Researcher: Charged and greasy side chains mingle on this mostly helical site, so how can a binder cover it without stranding charges away from water? The target is a DUF3718 domain-containing protein from Colwelliaceae.

Target sequence: MKVTYYIVFFVFTYTLLPTPSYAFNISKNICEYIAADDKKRLRKLLKQNRLKLRKLFTHISCNADNMLIFAAKRKTNKVGELLVKKLPKEVLKEHLAETESLSPEIATLIKERIK

Starting antibody Fv, numbered sequentially along each chain: VH: QVQLQESGAELVRPGASVKLSCKASGYTFTLYSMNWVKQRPGQGLEWIGNIYLYLDEINYNQKFKDKATLTVDKSSNTAYIQLSSPTSEDSAVYYCTRRGGRLDYWGQGTTLTVSA VL: DIQLTQSPALMSASPGEKVTMTCSASSSVFAVYWYQQKPRSSPKPWIYLTNRLQSGVPARFSGSGSGTSYSLTISSMEAEDAATYYCQQSDDDGTTFGGGTKLELK

Structure prediction before any mutation:
């Protein structure tokens, strides 16, 4: 009881950090759609909430990765293609080397886009 | 281990063309752009231009378009900057720096002194 | 062309003080990058994508901002933090640096 109570209380007090944003609730859905390679649901979620991937990129993390590296690790090519089309060329260039090691297919899309 | 090794300090007369080098090692040279940055004594950083090696694309800051020529030798992983008709305004430290989105590795800098 | 204006150009702080410096862009940019430079040394990457610390950067540093307004903050000044800090952005037109903020130990 004491150990369990301390762990539960400690977790609740630290995880109740000030102001969980509305974007945090949506970020879980975005990450799930990226992991599922569900381009259609991702696009629908973004449209319904008037969100743009390039604006969200610096604020959304999926399992401690940014959205592009997360897609590359999971080899989710449909969502990966959408990310490559919507993100700034500078972001794509910054991640090309790491993406190459994770997903040659997404890295090829980056190379074609930044030509 | 990523390294950018720049050529040694140069002392040149006004008008005498000069070519500085930057030898890269420890990474896949063609996946990153090579950038050149100028810093005059006591001054800030100025981007001169870059080469996107994968694209064979060269981009210049408009200020340096008639001053600097950027080239690479892919066989030796070496980047070059050539400065035409140097004046005292060209006296500076010249850095090469790799960019994969951010300027993550920098050479040690080459000091160019242009004096009569 | 995007211009980056850093403020202040020069500042001093005692150990333990909170330090904040700013980087203002002439038009909206995607993100800002910060570099630390000490005398006779090359610049070092410090903060990338506005708010992410480069590996090895102490946790007392943070970055924030969006649009045209960005900042670098040191929660508690240390002697080793005395340096010049440059902000930078890149877009399809090229790369721009701010003029720098020189931070001195008081």
């Amino acid at each position: 009881m004491k150990v369990t109570y301390y762990i539960v209380f400690f977790v609740f007090t630290y995880t109740l950090l000030p102001t969980p944003s509305y974007a945090f609730n949506i970020s879980k859905n975005i990450c799930e759609y990226i992991a599922a390679d569900d381009k259609k649901r991702l696009r629908k979620l973004l449209k319904q909430n008037r969100l743009k991937l390039r604006k969200l990129f610096t604020h959304i993390s999926c399992n401690a990765d940014n959205m592009l590296i997360f897609a590359a690790k999971r080899k989710t090519n449909k969502v990966g293609e959408l990310l490559v089309k919507k993100l700034p060329k500078e972001v794509l260039k910054e991640h090309l080397a790491e993406t190459e090691s994770l997903s040659p297919e997404i890295a090829t899309l980056i190379k074609e886009r930044i030509k | 281990q990523v390294q950018l090794q720049e050529s040694g300090a140069e002392l040149v007369r006004p008008g005498a063309s000069v070519k500085l080098s930057c030898k890269a090692s420890g990474y896949t040279f063609t996946l990153y752009s090579m950038n050149w940055v100028k810093q005059r004594p006591g001054q800030g950083l100025e981007w001169i231009g870059n080469i996107y090696l994968y694209l064979d694309e060269i981009n210049y800051n408009q200020k340096f378009k008639d001053k600097a020529t950027l080239t690479v030798d892919k066989s030796s992983n070496t980047a070059y900057i050539q400065l035409s008709s140097p004046t005292s305004e060209d006296s500076a430290v010249y850095y090469c720096t790799r960019r994969g989105g951010r300027l993550d590795y920098w050479g040690q800098g080459t000091t160019l002194t242009v004096s009569a | 062309d995007i211009q980056l204006t850093q403020s202040p150009a020069l500042m001093s702080a005692s150990p333990g003080e909170k330090v904040t410096m700013t980087c203002s862009a002439s038009s909206s940019v995607f993100a800002v990058y910060w570099y630390q430079q000490k005398p006779r040394s090359s610049p070092k990457p410090w903060i990338y994508l506005t708010n992410r610390l480069q590996s090895g950067v102490p946790a007392r540093f943070s970055g924030s901002g969006s649009g045209t307004s960005y900042s670098l903050t040191i929660s508690s000044m240390e002697a080793e933090d005395a340096a010049t800090y440059y902000c930078q952005q890149s877009d399809d037109d090229g790369t721009t640096f701010g003029g720098g903020t020189k931070l001195e130990l008081k």

Modeller: All structures and binding outcomes here are computational predictions, and none is measured. The starting Fv has no reliable pose, so its contacts are unknown.

Researcher: What about tryptophan in place of heavy Tyr52 and arginine in place of heavy Leu55, both in CDR-H2?

Modeller: That variant ranks worse than the start. Its pose is also uncertain, leaving no contacts to explain why.

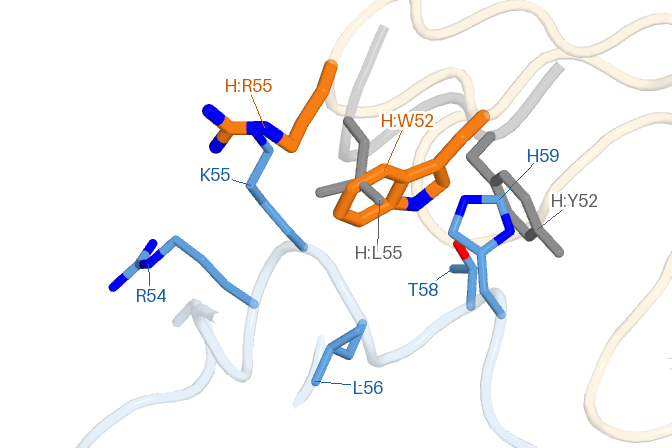
Heavy Trp52 and Arg55 with target Arg54, Thr58 and His59, the old binder laid onto the new pose; old side chains are gray, new ones orange and target residues blue. In every panel, a dashed line is a polar contact in that particular model; the text goes by what most predictions agree on, which may be fewer bonds.

Researcher: And glutamate in place of heavy Tyr52, with tyrosine in place of heavy Leu55?

Modeller: Predicted binding is weaker, again without a settled pose.

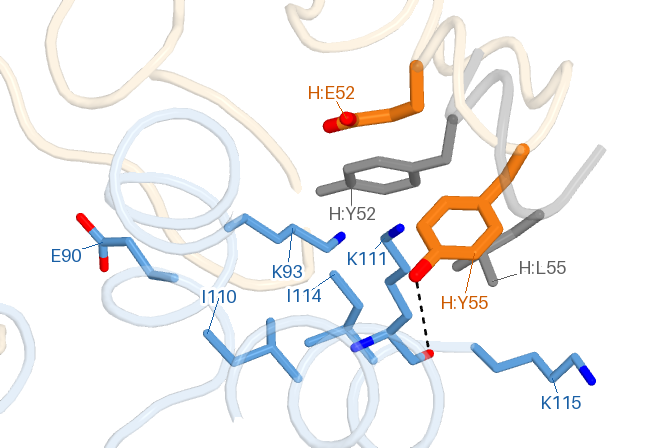
Heavy Glu52 and Tyr55 with target Lys93, Lys111 and Ile114.

Researcher: Arginine in place of heavy Tyr52, alone?

Modeller: It is disfavored by the calculation too, and the pose stays unresolved. Neither charge has helped at this position.

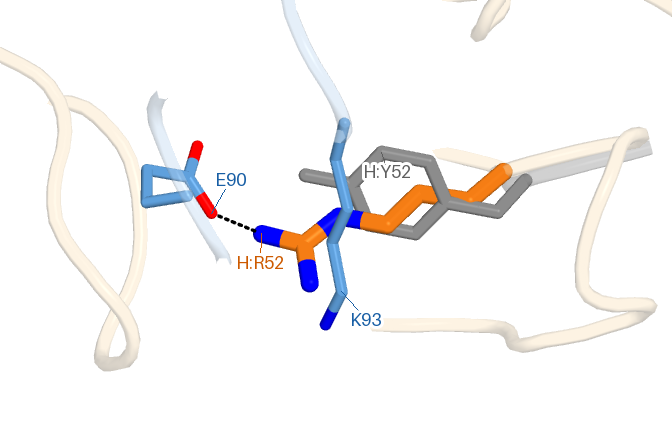
Heavy Arg52 with target Glu90 and Lys93, the old binder laid onto the new pose.

Researcher: Take isoleucine in place of heavy Ser33 in CDR-H1, and glycine in place of light Ala31 in CDR-L1.

Modeller: This is predicted to bind far better and becomes the running best. A definite pose appears, with heavy Ile33 against target Lys93, plausibly covering that lysine's hydrocarbon stem. Light Gly31 makes no lasting contact but could relax its loop, so the credit cannot be divided.

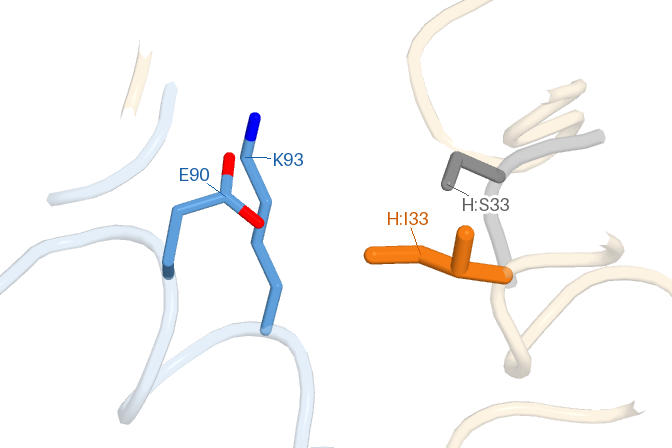
Heavy Ile33 with target Glu90 and Lys93.

Researcher: Methionine in place of heavy Tyr54, and alanine in place of light Phe30? The tyrosine lies against target Leu96, Lys111 and Ile114; the phenylalanine meets target Arg54, Phe57, Thr58, Leu87, Pro88 and Val91.

Modeller: The pair ranks far worse, and the pose becomes unreliable. Removing both rings probably empties two largely nonpolar patches.

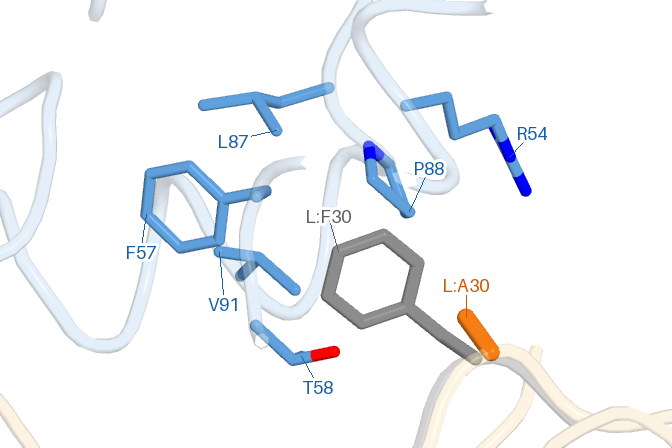
Light Ala30, laid onto the earlier pose, with target Phe57, Leu87, Pro88 and Val91.

Researcher: Isoleucine in place of heavy Arg99 in CDR-H3, and proline in place of light Arg52 in CDR-L2? The first arginine forms a salt bridge with target Glu90. The second hydrogen-bonds to target Ser61 and the backbone of Phe57 and Ile60, and touches Asn66.

Modeller: The calculation strongly disfavors this, and no trustworthy pose remains. The lost charge pair or a proline-distorted loop could be responsible.

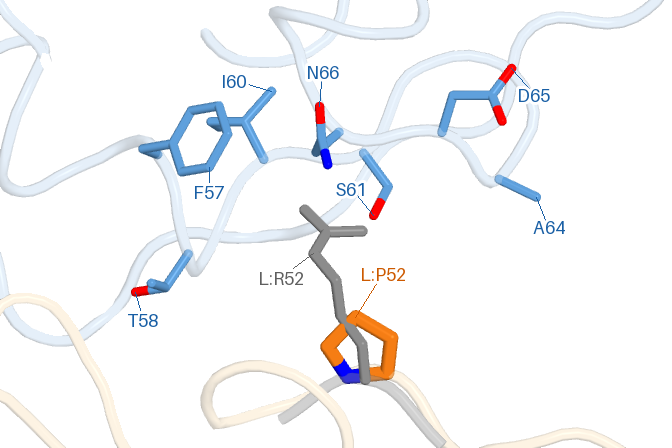
Light Pro52, laid onto the earlier pose, with target Phe57, Ile60, Ser61 and Asn66.

Researcher: Isoleucine in place of heavy Leu55, which touches target Ile114, and leucine in place of light Asn51, which hydrogen-bonds to target Thr58's backbone?

Modeller: Predicted binding is stronger, and both mutations join the running best. Heavy Ile55 still meets Ile114, while light Leu51 rests on target Thr58 and His59. Heavy Tyr54 trades its Ile114 contact for a hydrogen bond to target Lys111. Added nonpolar burial may outweigh the asparagine's bond, though neither mutation is isolated.

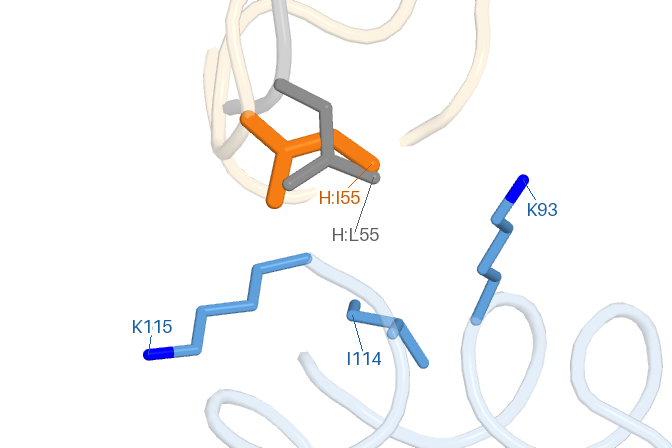
Heavy Ile55 with target Lys93, Ile114 and Lys115.

Researcher: Phenylalanine in place of light Arg52? That arginine now hydrogen-bonds to target Ser61 and Ile60's backbone, and touches Asn66.

Modeller: This single mutation is superior by the score and is carried forward. The ring lies across target Ser61, Asp65 and Asn66, perhaps covering that loop at less cost in shed water than arginine. Elsewhere, heavy Arg99 switches from target Glu90 to Glu94, heavy Tyr52 bonds to target Lys93's backbone, and heavy Tyr54 gives up its new bond and regains Ile114.

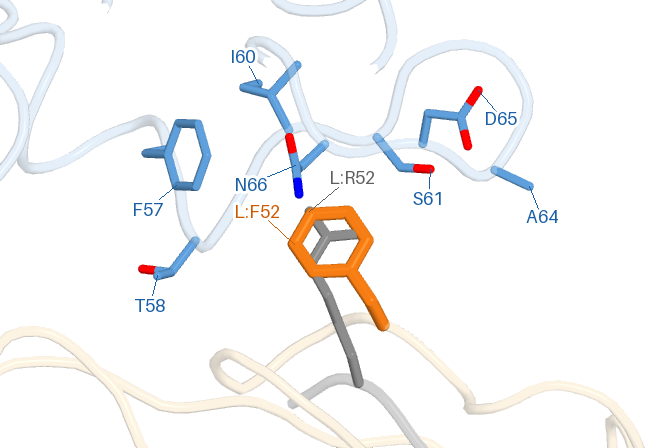
Light Phe52 with target Ser61, Asp65 and Asn66.

Researcher: Glycine in place of heavy Arg99, now paired with target Glu94, and phenylalanine in place of heavy Leu103, which touches target Glu98?

Modeller: It is predicted to bind far worse, with no dependable pose. Both variants lacking heavy Arg99 suggest that its charge matters, but each carries another mutation.

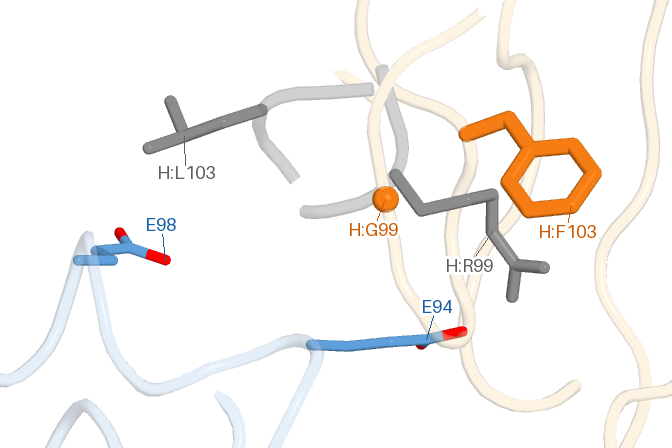
Heavy Gly99 and Phe103, laid onto the earlier pose, with target Glu94 and Glu98.

Researcher: Phenylalanine in place of heavy Gly101, which only grazes target Glu94, and tyrosine in place of heavy Leu103, beside target Glu98?

Modeller: That ranks far worse. Heavy Phe101 reaches target Ile69, Glu94, His95 and Glu98, but heavy Tyr103 hardly meets Glu98, and heavy Tyr52 loses its backbone bond. The contacts don't fully explain the drop; bulky rings may crowd the glutamates and screen them from water.

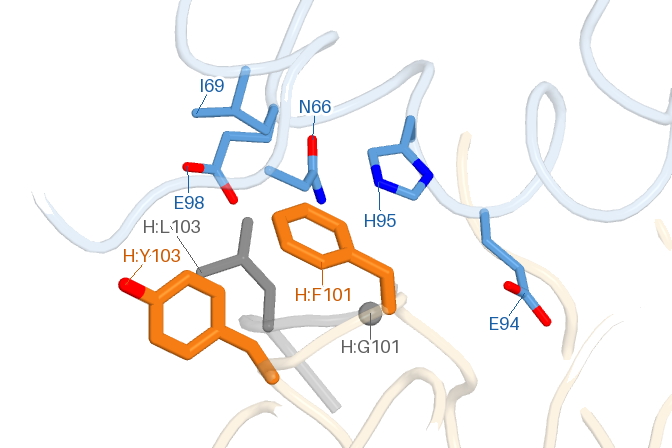
Heavy Phe101 and Tyr103 with target Ile69, Glu94, His95 and Glu98.

Researcher: Glutamine in place of heavy Tyr54, and valine in place of light Tyr33? The heavy tyrosine covers target Leu96, Lys111, Ile114 and Lys115; the light one hydrogen-bonds to target Glu94.

Modeller: Predicted binding is much weaker, and the pose is in doubt. Glutamine lacks the broad ring and valine cannot supply the hydrogen bond, so either might be costly.

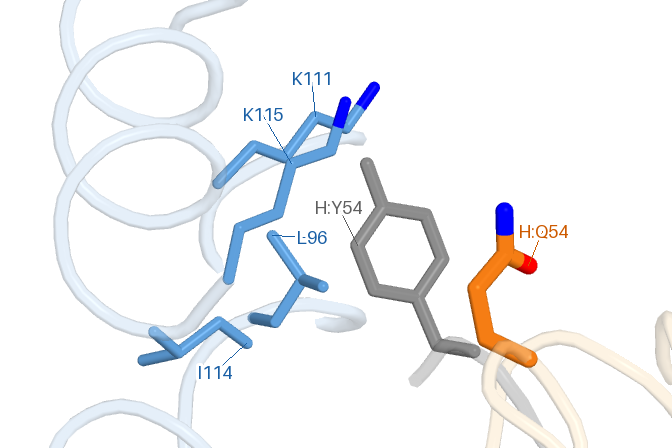
Heavy Gln54, laid onto the earlier pose, with target Leu96, Lys111, Ile114 and Lys115.

Researcher: Phenylalanine in place of heavy Tyr52, and leucine in place of heavy Ile55? Both old residues touch target Ile114, and the tyrosine also leans on target Lys93 and bonds to its backbone.

Modeller: The two designs rank about level, so the running best stays. The packing survives without the hydrogen bond, suggesting that the ring matters more than its hydroxyl.

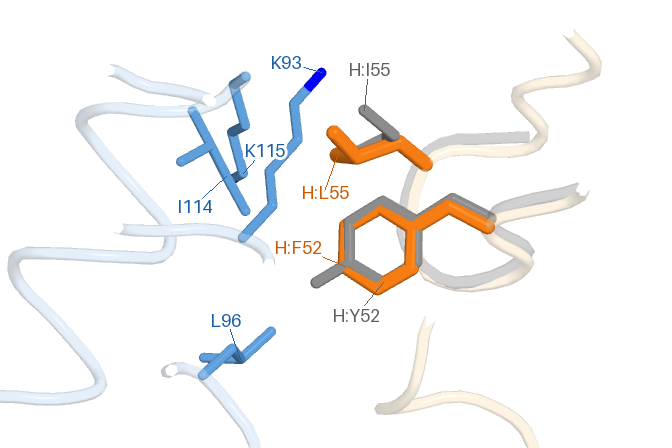
Heavy Phe52 and Leu55 with target Lys93 and Ile114.

Researcher: Tryptophan in place of heavy Ile33 and glutamate in place of heavy Tyr52, which both contact target Lys93?

Modeller: This is far inferior by the score and has no clear pose. Tryptophan may be too large, and glutamate, despite the nearby lysine, probably cannot replace the ring's packing.

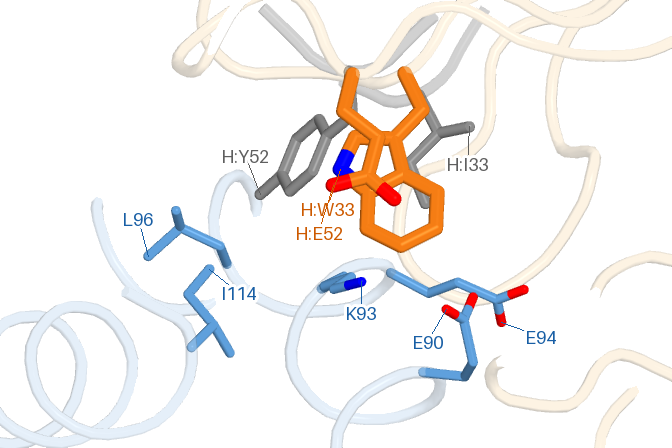
Heavy Trp33 and Glu52, laid onto the earlier pose, with target Lys93 and Ile114.

Researcher: Lysine in place of heavy Tyr32, which touches target Ala97, and asparagine in place of light Phe52, which covers target Ser61, Asp65 and Asn66?

Modeller: The calculation heavily disfavors it. Neither new residue holds a stable contact, and the pose shifts, moving heavy Ile33 from target Lys93 to Glu94. The two rings may help hold the binder in register.

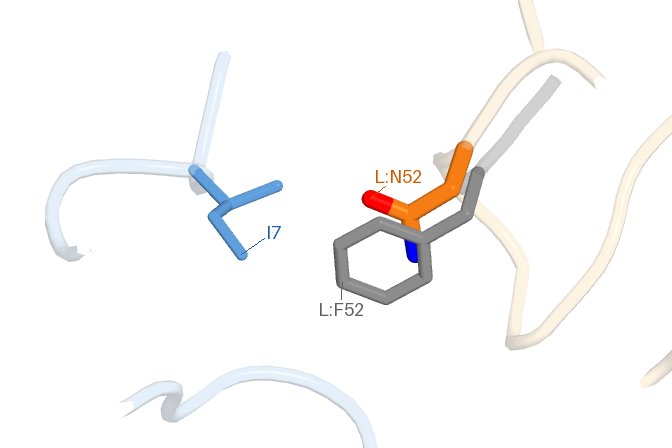
Light Asn52 with target Ile7, the old binder laid onto the new pose.

Researcher: Isoleucine in place of light Phe30, which sits among target Arg54, Phe57, Thr58, Leu87, Pro88 and Val91?

Modeller: Even alone, it is predicted to bind far worse. Light Ile30 gains a backbone hydrogen bond to Thr58 but keeps only the packing against Pro88. Like alanine, it apparently cannot span this patch.

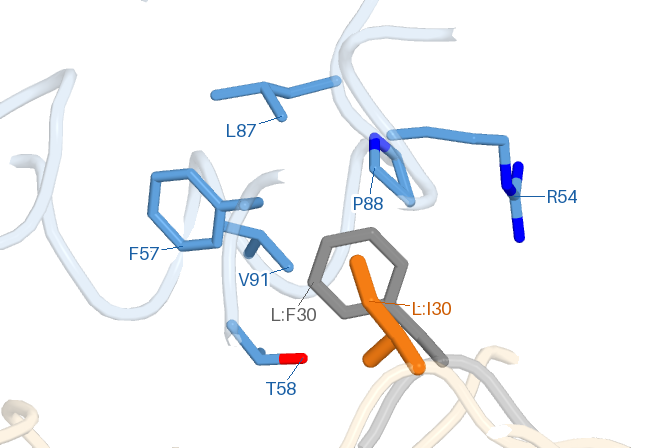
Light Ile30 with target Phe57, Thr58, Leu87, Pro88 and Val91.

Researcher: Which design is best overall?

Modeller: The one carrying heavy Ile33 and Ile55 with light Gly31, Leu51 and Phe52. It ranks far better than the start and has a well-defined predicted interface.

Its sequence: VH: QVQLQESGAELVRPGASVKLSCKASGYTFTLYIMNWVKQRPGQGLEWIGNIYLYIDEINYNQKFKDKATLTVDKSSNTAYIQLSSPTSEDSAVYYCTRRGGRLDYWGQGTTLTVSA VL: DIQLTQSPALMSASPGEKVTMTCSASSSVFGVYWYQQKPRSSPKPWIYLTLFLQSGVPARFSGSGSGTSYSLTISSMEAEDAATYYCQQSDDDGTTFGGGTKLELK

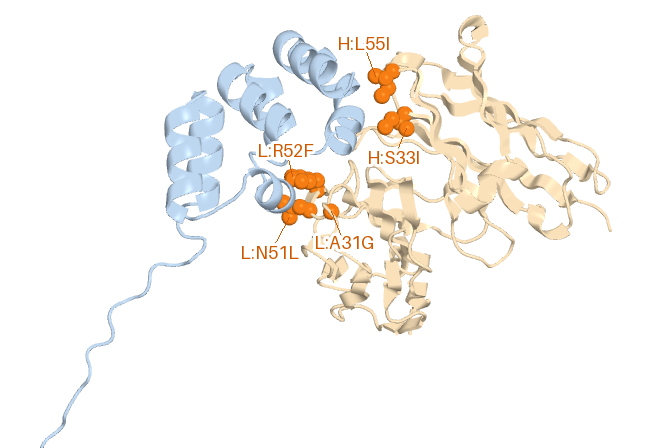
The whole final complex, target pale blue and binder pale orange, with side chains that differ from the start as orange spheres.

Researcher: So what does this target want from a binder?

Modeller: The predictions favor rings and nonpolar packing around a few charge pairs. The clearest evidence is for phenylalanine at light 30, on the target's Phe57 and Val91 patch, and at light 52, over its Ser61 loop. Paired mutations support rings at heavy 52 and 54, and branched aliphatic residues at heavy 33, heavy 55 and light 51.

In the final model, heavy Arg99 and light Tyr33 engage target Glu94, heavy Arg102 pairs with target Asp65 and Glu98, and heavy Glu57 with target Lys93. The calculations argue against shrinking the contact rings, putting charge at heavy 52, removing heavy Arg99, or crowding heavy 101 and 103 with aromatics.